# Fitting a nanobody to an ACT domain

The target is an ACT domain-containing protein from Pseudonocardia, and the sequence here may be just one domain of it. The site is a face made of beta strands, with a loop alongside.

Target sequence: MTAALLPAPTAPDVPEMPDHMSVTVAVTGGLDGVQRVVTLLRGRGYPVRGLTADLADDDTGALGVRLPLTAEEAELLVARLHRLPAVLHATVG

Starting nanobody: QLQLVESGGGLVQAGGSMRLSCAASRNIRRFEVGWHRQAPGKQRELVAKILVTFTSYADSVKGRFTISRDNTKNTVYLQMNSLKVEDTAVYYCAATDLRTKETYWGQGTQVTVSS

Predicted complex (target, then binder):
């Protein structure tokens, strides 16, 4: 008696992924500034899909954060980031 | 306190290319630098900006313009390809100090695209 093969799952329809927003954040304090931004993102449960950082010198760095947010949610994130002492600037784009 | 001098503008035929330079009087590593343009009778608009290595462009120039910086020369560039008549404007370099939020402007350089 041969075991019946399960039918292969059908291919999914077109993905329903929301558009991703990009947020750019300038930080002071090098990697410490990066860590503080990441801590905020994790602590508030933001659905980060991409994270890049460039620490071109020890004093100033930048992060790019890609995540599925509405425009209103992105504005709130930017406001929260600006409250961090390590954040020099944050903007959508 | 920060002086910016644009250069590289001039007359170019549509479809051509041109590179603008913005030379800063001192280190600009902690500045966000942008290129803006103002056509006659229109408001000044942001064209491109760079923060460290992160770049952003106006939709009208995406794929045609590239902003870059050379920190060893304190200079920011705007490479403009596939130029159109509607790109005709005075182009201004602007640098915003990330700590103080002060913005410094150059005097502008004319770009004229002829058909």
């Amino acid at each position: 008696m041969t075991a019946a093969l399960l039918p292969a799952p059908t291919a999914p329809d077109v993905p329903e992924m929301p558009d991703h927003m990009s947020v750019t954040v300038a930080v002071t304090g090098g990697l410490d500034g990066v860590q503080r931004v990441v801590t905020l993102l994790r602590g508030r449960g933001y659905p980060v899909r991409g994270l890049t950082a460039d620490l071109a010198d020890d004093d100033t760095g930048a992060l790019g954060v890609r995540l599925p947010l509405t425009a209103e949610e992105a504005e709130l994130l930017v406001a929260r980031l600006h409250r961090l002492p390590a954040v020099l600037h944050a903007t959508v784009g | 306190q920060l002086q910016l001098v644009e250069s590289g503008g001039g007359l170019v035929q549509a479809g051509g290319s041109m590179r603008l330079s913005c030379a800063a009087s001192r280190n600009i590593r902690r500045f966000e630098v942008g290129w803006h343009r103002q056509a006659p009778g229109k408001q000044r608009e942001l064209v491109a900006k760079i923060l460290v290595t992160f770049t952003s462009y106006a939709d009208s120039v995406k794929g045609r313009f590239t902003i870059s910086r050379d920190n060893t020369k304190n200079t920011v560039y705007l490479q403009m390809n596939s130029l159109k008549v509607e790109d005709t404007a005075v182009y201004y370099c602007a640098a915003t100090d990330l700590r103080t939020k002060e913005t410094y402007w150059g005097q502008g350089t004319q770009v004229t695209v002829s058909s």

Residues are numbered sequentially along each chain, without an antibody scheme. All structures and outcomes here are computed predictions, and none has been measured.

At the start, the nanobody's CDR2 loop lays L51, V52, T53 and F54 across the target's strands. In CDR3, L98 rests against target L88 and R99 forms a salt bridge with target D59. Each design makes a few swaps in the template, meaning the best design so far.

## Design 1: R29Y and F54V

Swapping R29Y in CDR1 and F54V in CDR2 is predicted to weaken binding. In the template, R29 only grazes target D57, while F54 spreads over target T24, T52, A62, L63 and G64. The variant cannot be placed reliably, so its contacts are unknown. Valine may be too small to cover the ring's patch, though R29Y could also contribute. The starting nanobody remains the template.

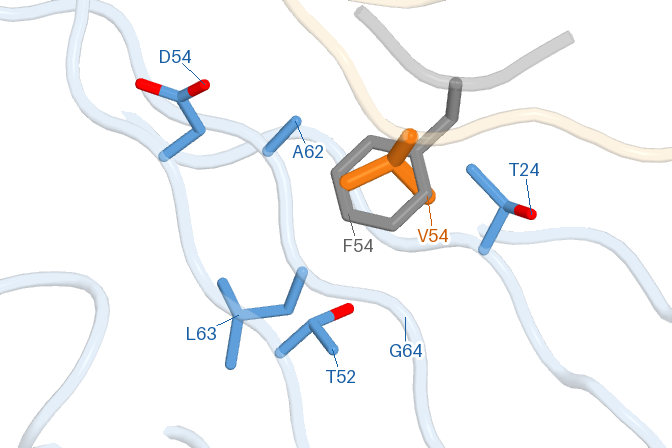
F54V beside target T24, T52, A62, L63 and G64, with the old side chain gray, the new one orange and target residues blue. Throughout, dashed lines are the polar contacts of just the one model drawn; a bond that most other predictions lack is treated as absent in the text.

## Design 2: R30S and L98Y

R30S in CDR1 and L98Y in CDR3 are predicted to strengthen binding greatly. Where arginine only brushed target T60, serine sits snugly against it. Tyrosine keeps leucine's contact with target L88 and extends to H89.

A small residue by the loop and a broad ring on the strand plausibly fit better, though their contributions cannot be separated. The gain comes despite lost hydrogen bonds from binder R99 to target T28 and from binder K101 to target L88's backbone. Both swaps enter the template.

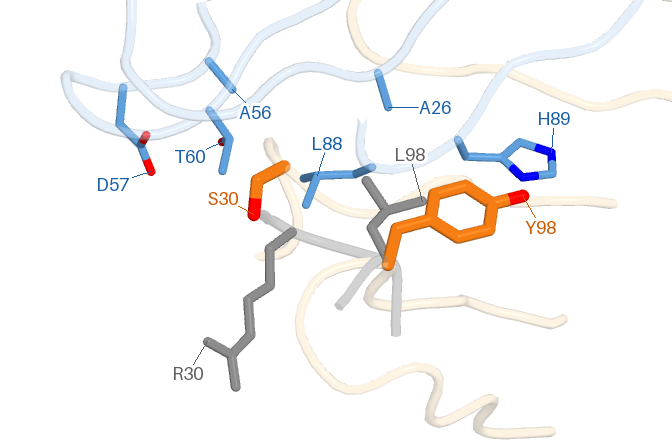
L98Y and R30S with target T60, L88 and H89.

## Design 3: V52G and T53I

With the neighboring CDR2 swaps V52G and T53I, predicted binding strengthens. Valine lay against target D54 and A62, whereas glycine hardly meets D54. Isoleucine stays against D54 as threonine did and, having no hydroxyl, hydrogen bonds to it through the backbone. Glycine's size and flexibility may help the loop settle, but neither swap is tested alone. Both are carried forward.

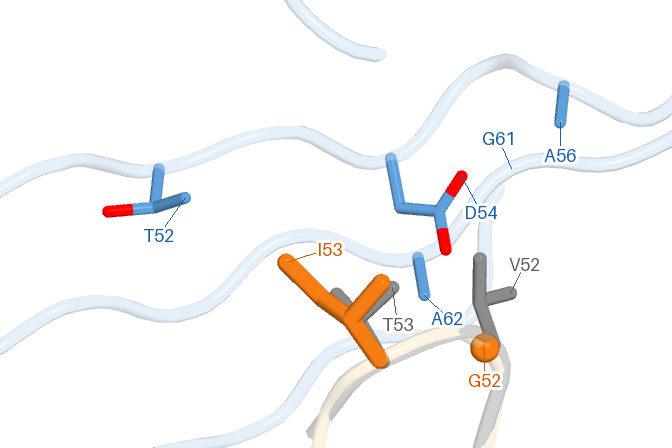
V52G and T53I near target D54 and A62.

## Design 4: R29V and F31L

R29V and F31L, both in CDR1, leave predicted binding about the same. Arginine skimmed target D57, and valine skims A56 and D57. Neither residue at binder position 31 makes a lasting target contact. With so little contact involved, the flat result is unsurprising, and neither swap is kept.

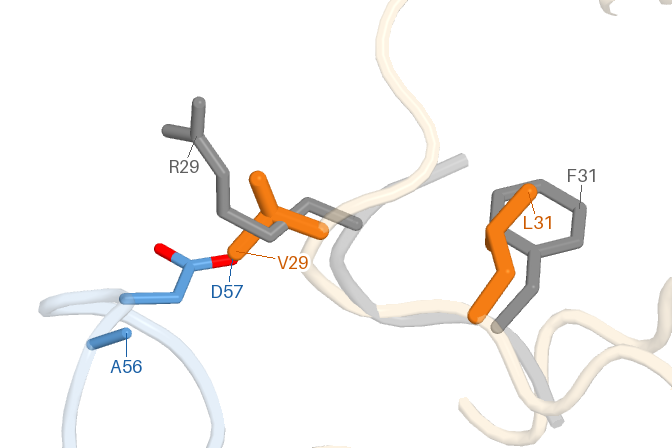
R29V and F31L with target A56 and D57.

## Design 5: R29V, T55P and T100I

Combining R29V with T55P in CDR2 and T100I in CDR3 is predicted to strengthen binding. This time valine nestles against target A56 and D57, replacing arginine's glancing touch. Binder positions 55 and 100 have no steady target contact before or after.

Valine's closer fit may help, but design 4 also contained it and gained nothing. Proline, which restricts the backbone, or isoleucine could be shaping the loops indirectly. All three swaps join the template.

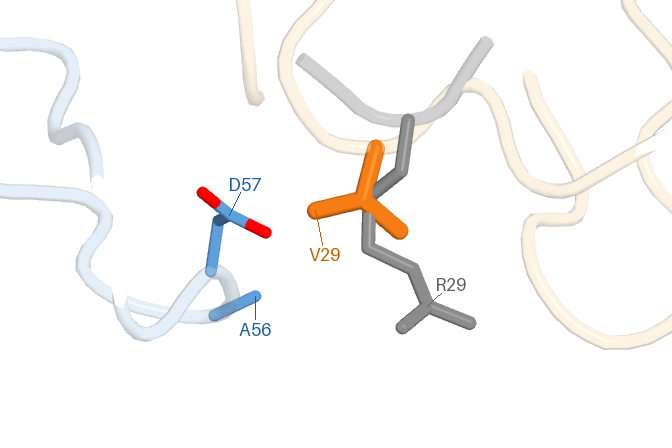
R29V beside target A56 and D57.

## Design 6: Y98R and K101R

The CDR3 swaps Y98R and K101R are predicted to weaken binding sharply. Y98 had rested on target L88 and H89, while K101 had no stable partner. No trustworthy pose emerges for the variant. Trading a ring for a flexible, charged chain beside a leucine seems the likelier cause, and the template stands.

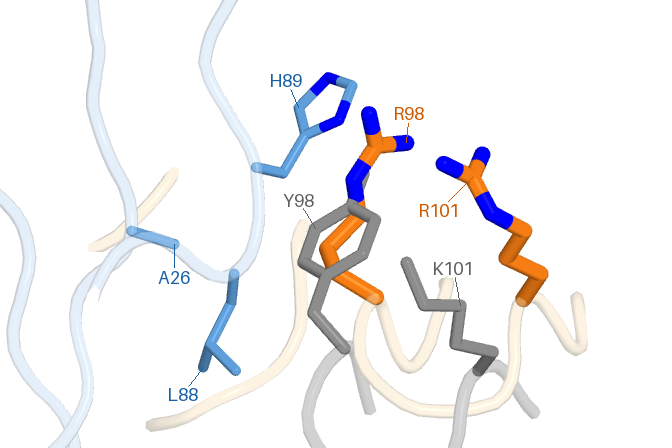
Y98R and K101R with target A26, L88 and H89.

## Design 7: S30F and G52Y

S30F in CDR1 and G52Y in CDR2 bring a large drop in predicted binding. The template's S30 fits against target D57 and T60, and G52 lightly touches D54 and A62. The variant's placement is uncertain, but large rings could well crowd spaces occupied by such small residues. Both swaps are dropped.

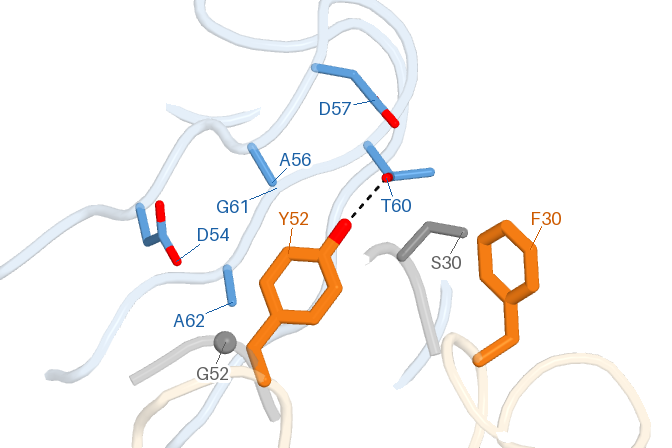
G52Y and S30F among target D54, D57, T60 and A62.

## Design 8: S30R and G52V

Restoring two starting residues with S30R and G52V is predicted to weaken binding greatly. Arginine keeps serine's contact with target T60 but loses D57. Valine touches more than glycine did, lying against target D54, A56 and A62.

Elsewhere, binder V29 leaves target D57, binder I53 loses its backbone hydrogen bond to D54, and binder R99 leaves T60. The extra bulk appears to displace other parts of the interface, so more local contact need not help. The template is unchanged.

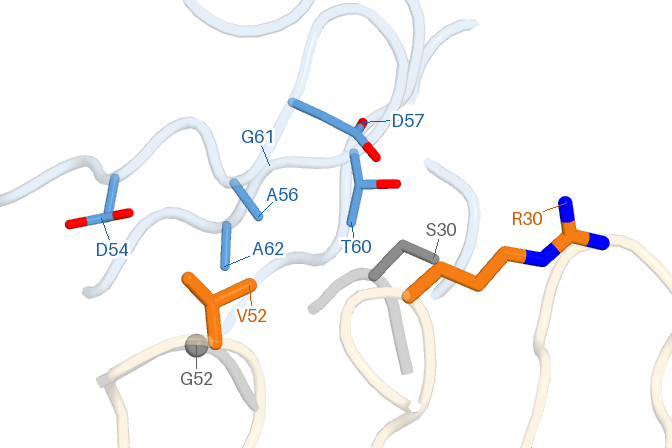
G52V and S30R with target D54, A56, D57, T60 and A62.

## Design 9: S30H and Y98Q

Predicted binding is much weaker with S30H and Y98Q. Histidine only grazes target T60, giving up serine's fit against D57 and T60. Glutamine lies on target A26, away from tyrosine's partners L88 and H89. Binder K101 regains its hydrogen bond to target L88's backbone, apparently too little to offset the lost packing. Neither swap stays.

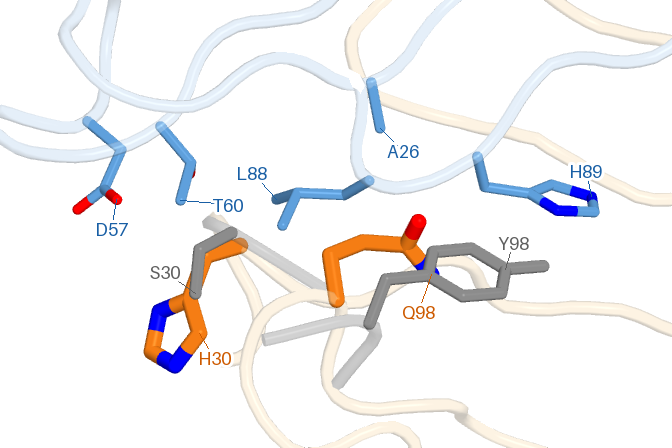
Y98Q and S30H with target A26, D57, T60, L88 and H89.

## Design 10: L51G and I53L

In CDR2, L51G and I53L are predicted to weaken binding severely. L51 had covered target T24, A26 and A62, and I53 had held D54 by packing and a backbone hydrogen bond. The new contacts cannot be read with confidence. Removing leucine probably leaves a largely nonpolar patch uncovered, although I53L may share the blame. The template is retained.

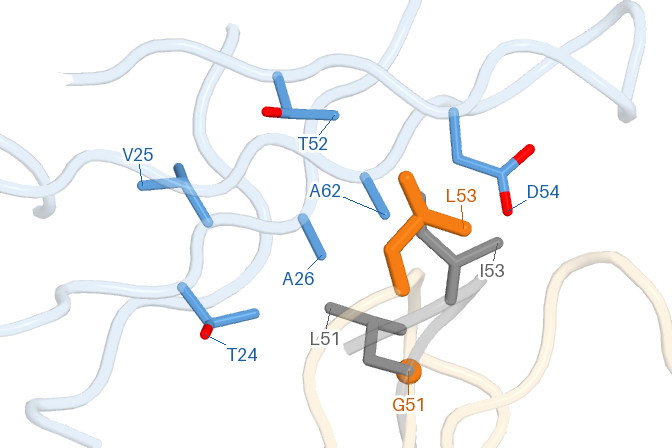
I53L and L51G laid onto the template's pose, near target T24, A26, D54 and A62.

## Design 11: K49A and Y98R

Pairing K49A in CDR2 with Y98R makes predicted binding far weaker. K49 had only brushed target T91, whereas Y98 lay against L88 and H89. Again the variant has no dependable pose. Y98R is the swap shared with design 6, which points toward it without isolating it. Both swaps are discarded.

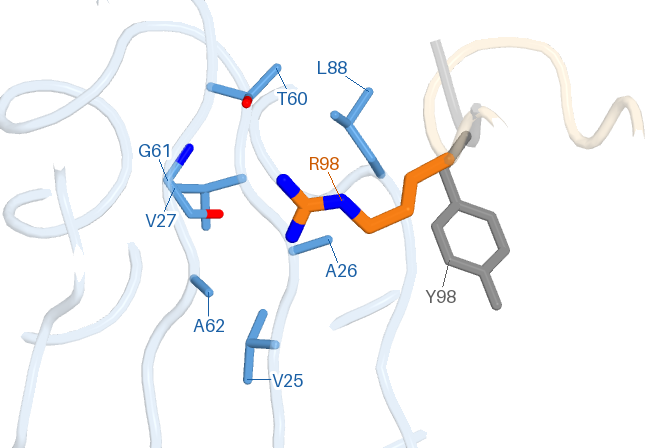
Y98R laid onto the template's pose, near target A26, T60, A62 and L88.

## Design 12: L51Q and Y98F

L51Q and Y98F are predicted to weaken binding. Glutamine retains target T24 but loses leucine's contacts with A26 and A62. Phenylalanine preserves tyrosine's contacts with target L88 and H89, and binder K49 gains a hydrogen bond to T91. A polar amide probably suits the two alanines poorly, though tyrosine's missing hydroxyl could matter too. The template holds.

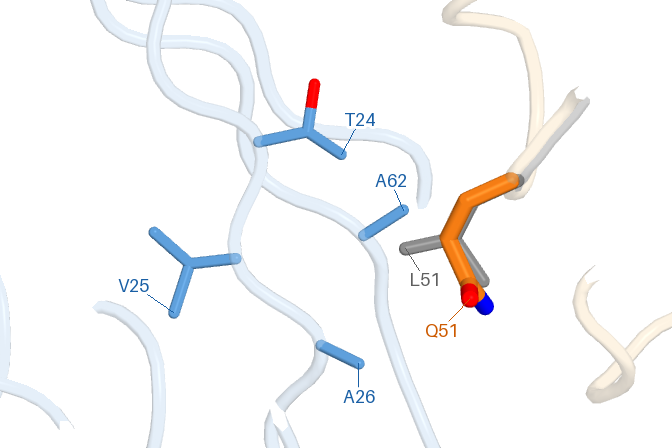
L51Q beside target T24, A26 and A62.

## Design 13: Y98P and R99S

The adjacent CDR3 swaps Y98P and R99S cut predicted binding steeply. Proline meets target A26 instead of L88 and H89. Arginine had paired with target D59 and leaned on T60 and L88, while the short, uncharged serine just reaches L88. CDR3 thus seems to lose both its ring packing and its charge pairing, even as binder K101 recovers its bond to target L88's backbone. Neither swap is adopted.

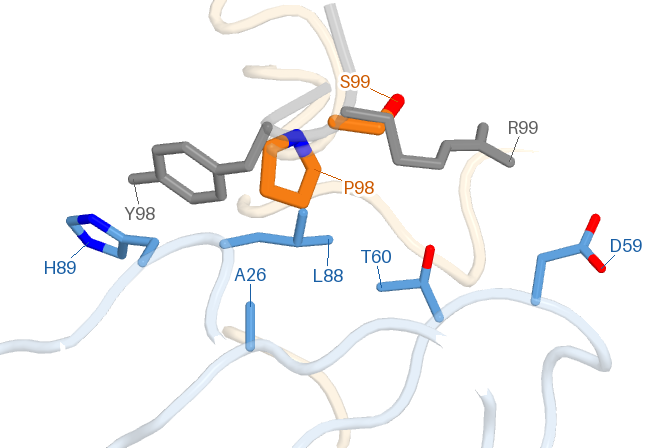
Y98P and R99S with target A26, D59, T60, L88 and H89.

## Design 14: S30N and Y98V

S30N with Y98V is predicted to weaken binding greatly. Asparagine adds a hydrogen bond to target T60 but loses D57, and valine sits on target A26 rather than L88 and H89. Binder V29 also leaves target A56, and binder R99 exchanges its D59 salt bridge for a hydrogen bond to that residue's backbone. The new bonds, including binder K101's to target L88, apparently cannot cover these losses. The template stays.

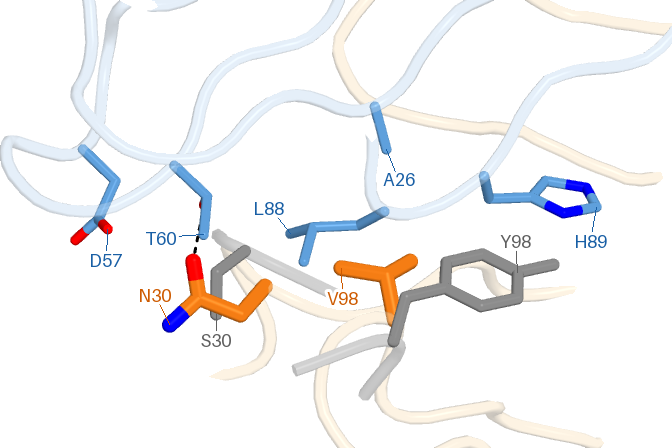
Y98V and S30N with target A26, D57, T60, L88 and H89.

## Design 15: I53L, Y98L and R99Y

Together, I53L, Y98L and R99Y give much weaker predicted binding. L53 preserves the contacts with target D54, and L98 keeps L88 and H89 while adding A26. Y99 hydrogen bonds to target T28 and T60 and rests on T28 and L88, but the D59 salt bridge is gone.

Losing that charge pair may matter, as may binder V29 and S30 slipping off target D57 and T60. Added contacts from binder F54 and K101 do not rescue the design, and it is set aside.

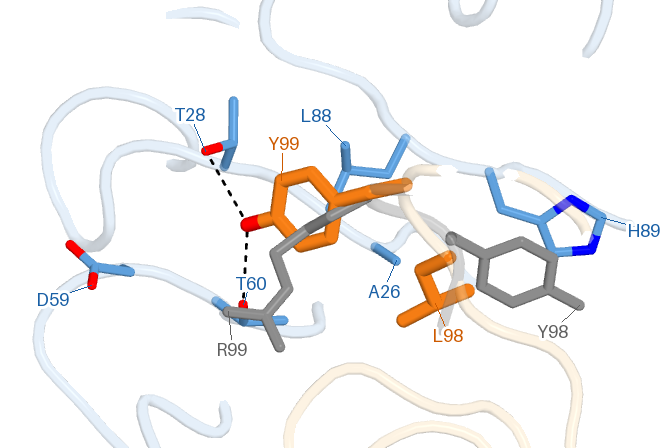
R99Y and Y98L with target T28, D59, T60, L88 and H89.

## Design 16: V29K, F54I and Y98L

V29K, F54I and Y98L, one in each CDR, are predicted to weaken binding. Each new residue keeps only part of the old footprint: lysine loses target A56, isoleucine loses T24 and leucine loses L88. Binder S30 and R99 also come off target T60. This thinner packing may outweigh new hydrogen bonds from binder K49 and K101. None of the swaps is kept.

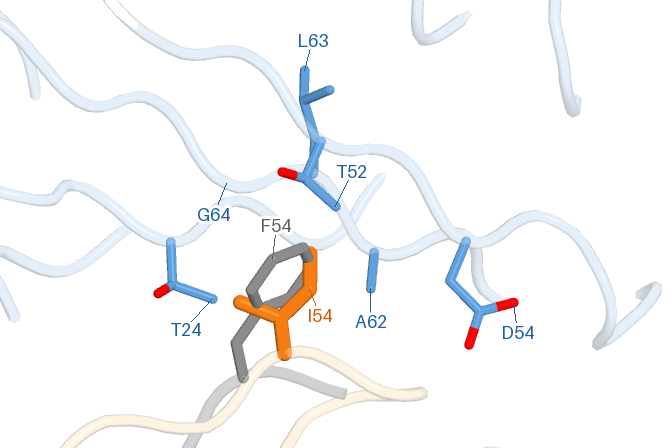
F54I beside target T24, T52, A62, L63 and G64.

## Design 17: S30Y and F54A

With S30Y and F54A, predicted binding falls sharply. S30 had fitted against target D57 and T60, and F54 had spanned T24, T52 and A62 through G64. No reliable pose shows what replaces these contacts. Tyrosine may crowd the loop while alanine leaves the strands bare. The template is unchanged.

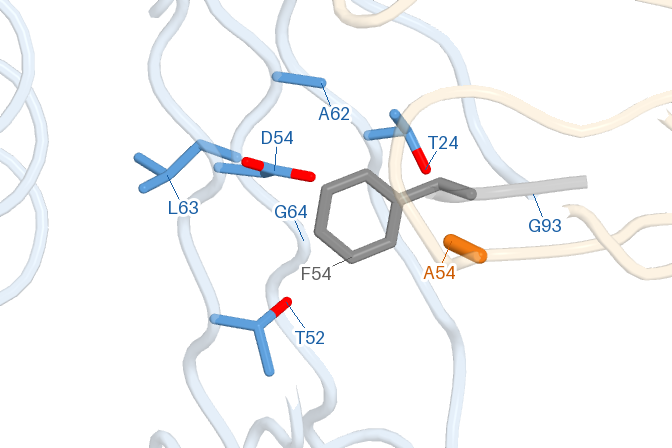
F54A near target T24, T52, A62, L63 and G64.

## What this target wants from a binder

The best overall is design 5, which carries R29V, R30S, V52G, T53I, T55P, L98Y and T100I. It has a confidently modelled interface and is predicted to bind far more strongly than the start.

Final nanobody: QLQLVESGGGLVQAGGSMRLSCAASRNIVSFEVGWHRQAPGKQRELVAKILGIFPSYADSVKGRFTISRDNTKNTVYLQMNSLKVEDTAVYYCAATDYRIKETYWGQGTQVTVSS

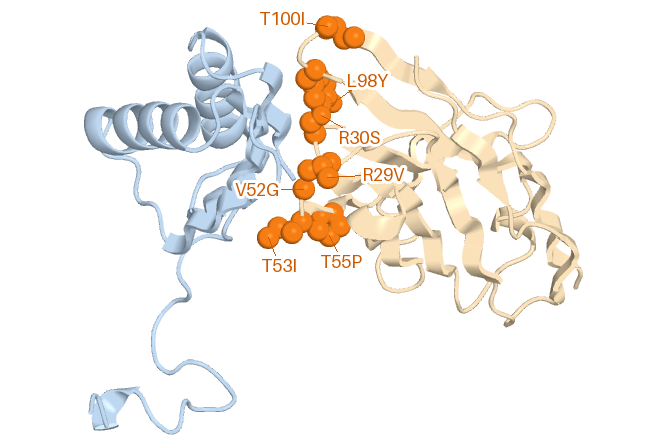
The final complex, with the target pale blue, the binder pale orange and side chains that differ from the start as orange spheres.

Because swaps always came in groups, preferences at single positions are inferences. Over the strands, the predictions favor broad hydrophobic cover: binder L51 on target T24, A26 and A62, binder F54 on the patch around target G64, and a ring like binder Y98 on target L88 and H89. Binder I53 adds packing and a backbone hydrogen bond at target D54.

Around the target's loop, they favor a compact binder V29 against A56 and D57, a small S30 against D57 and T60, and a positively charged R99 paired with D59. Glycine is favored at binder position 52.

The predictions argue against adding bulk at binder positions 30 and 52, shrinking 51 or 54, making 51 polar, and giving up the ring at 98 or the charge at 99. They also discourage trading packing for extra hydrogen bonds, which repeatedly appear in designs with weaker predicted binding.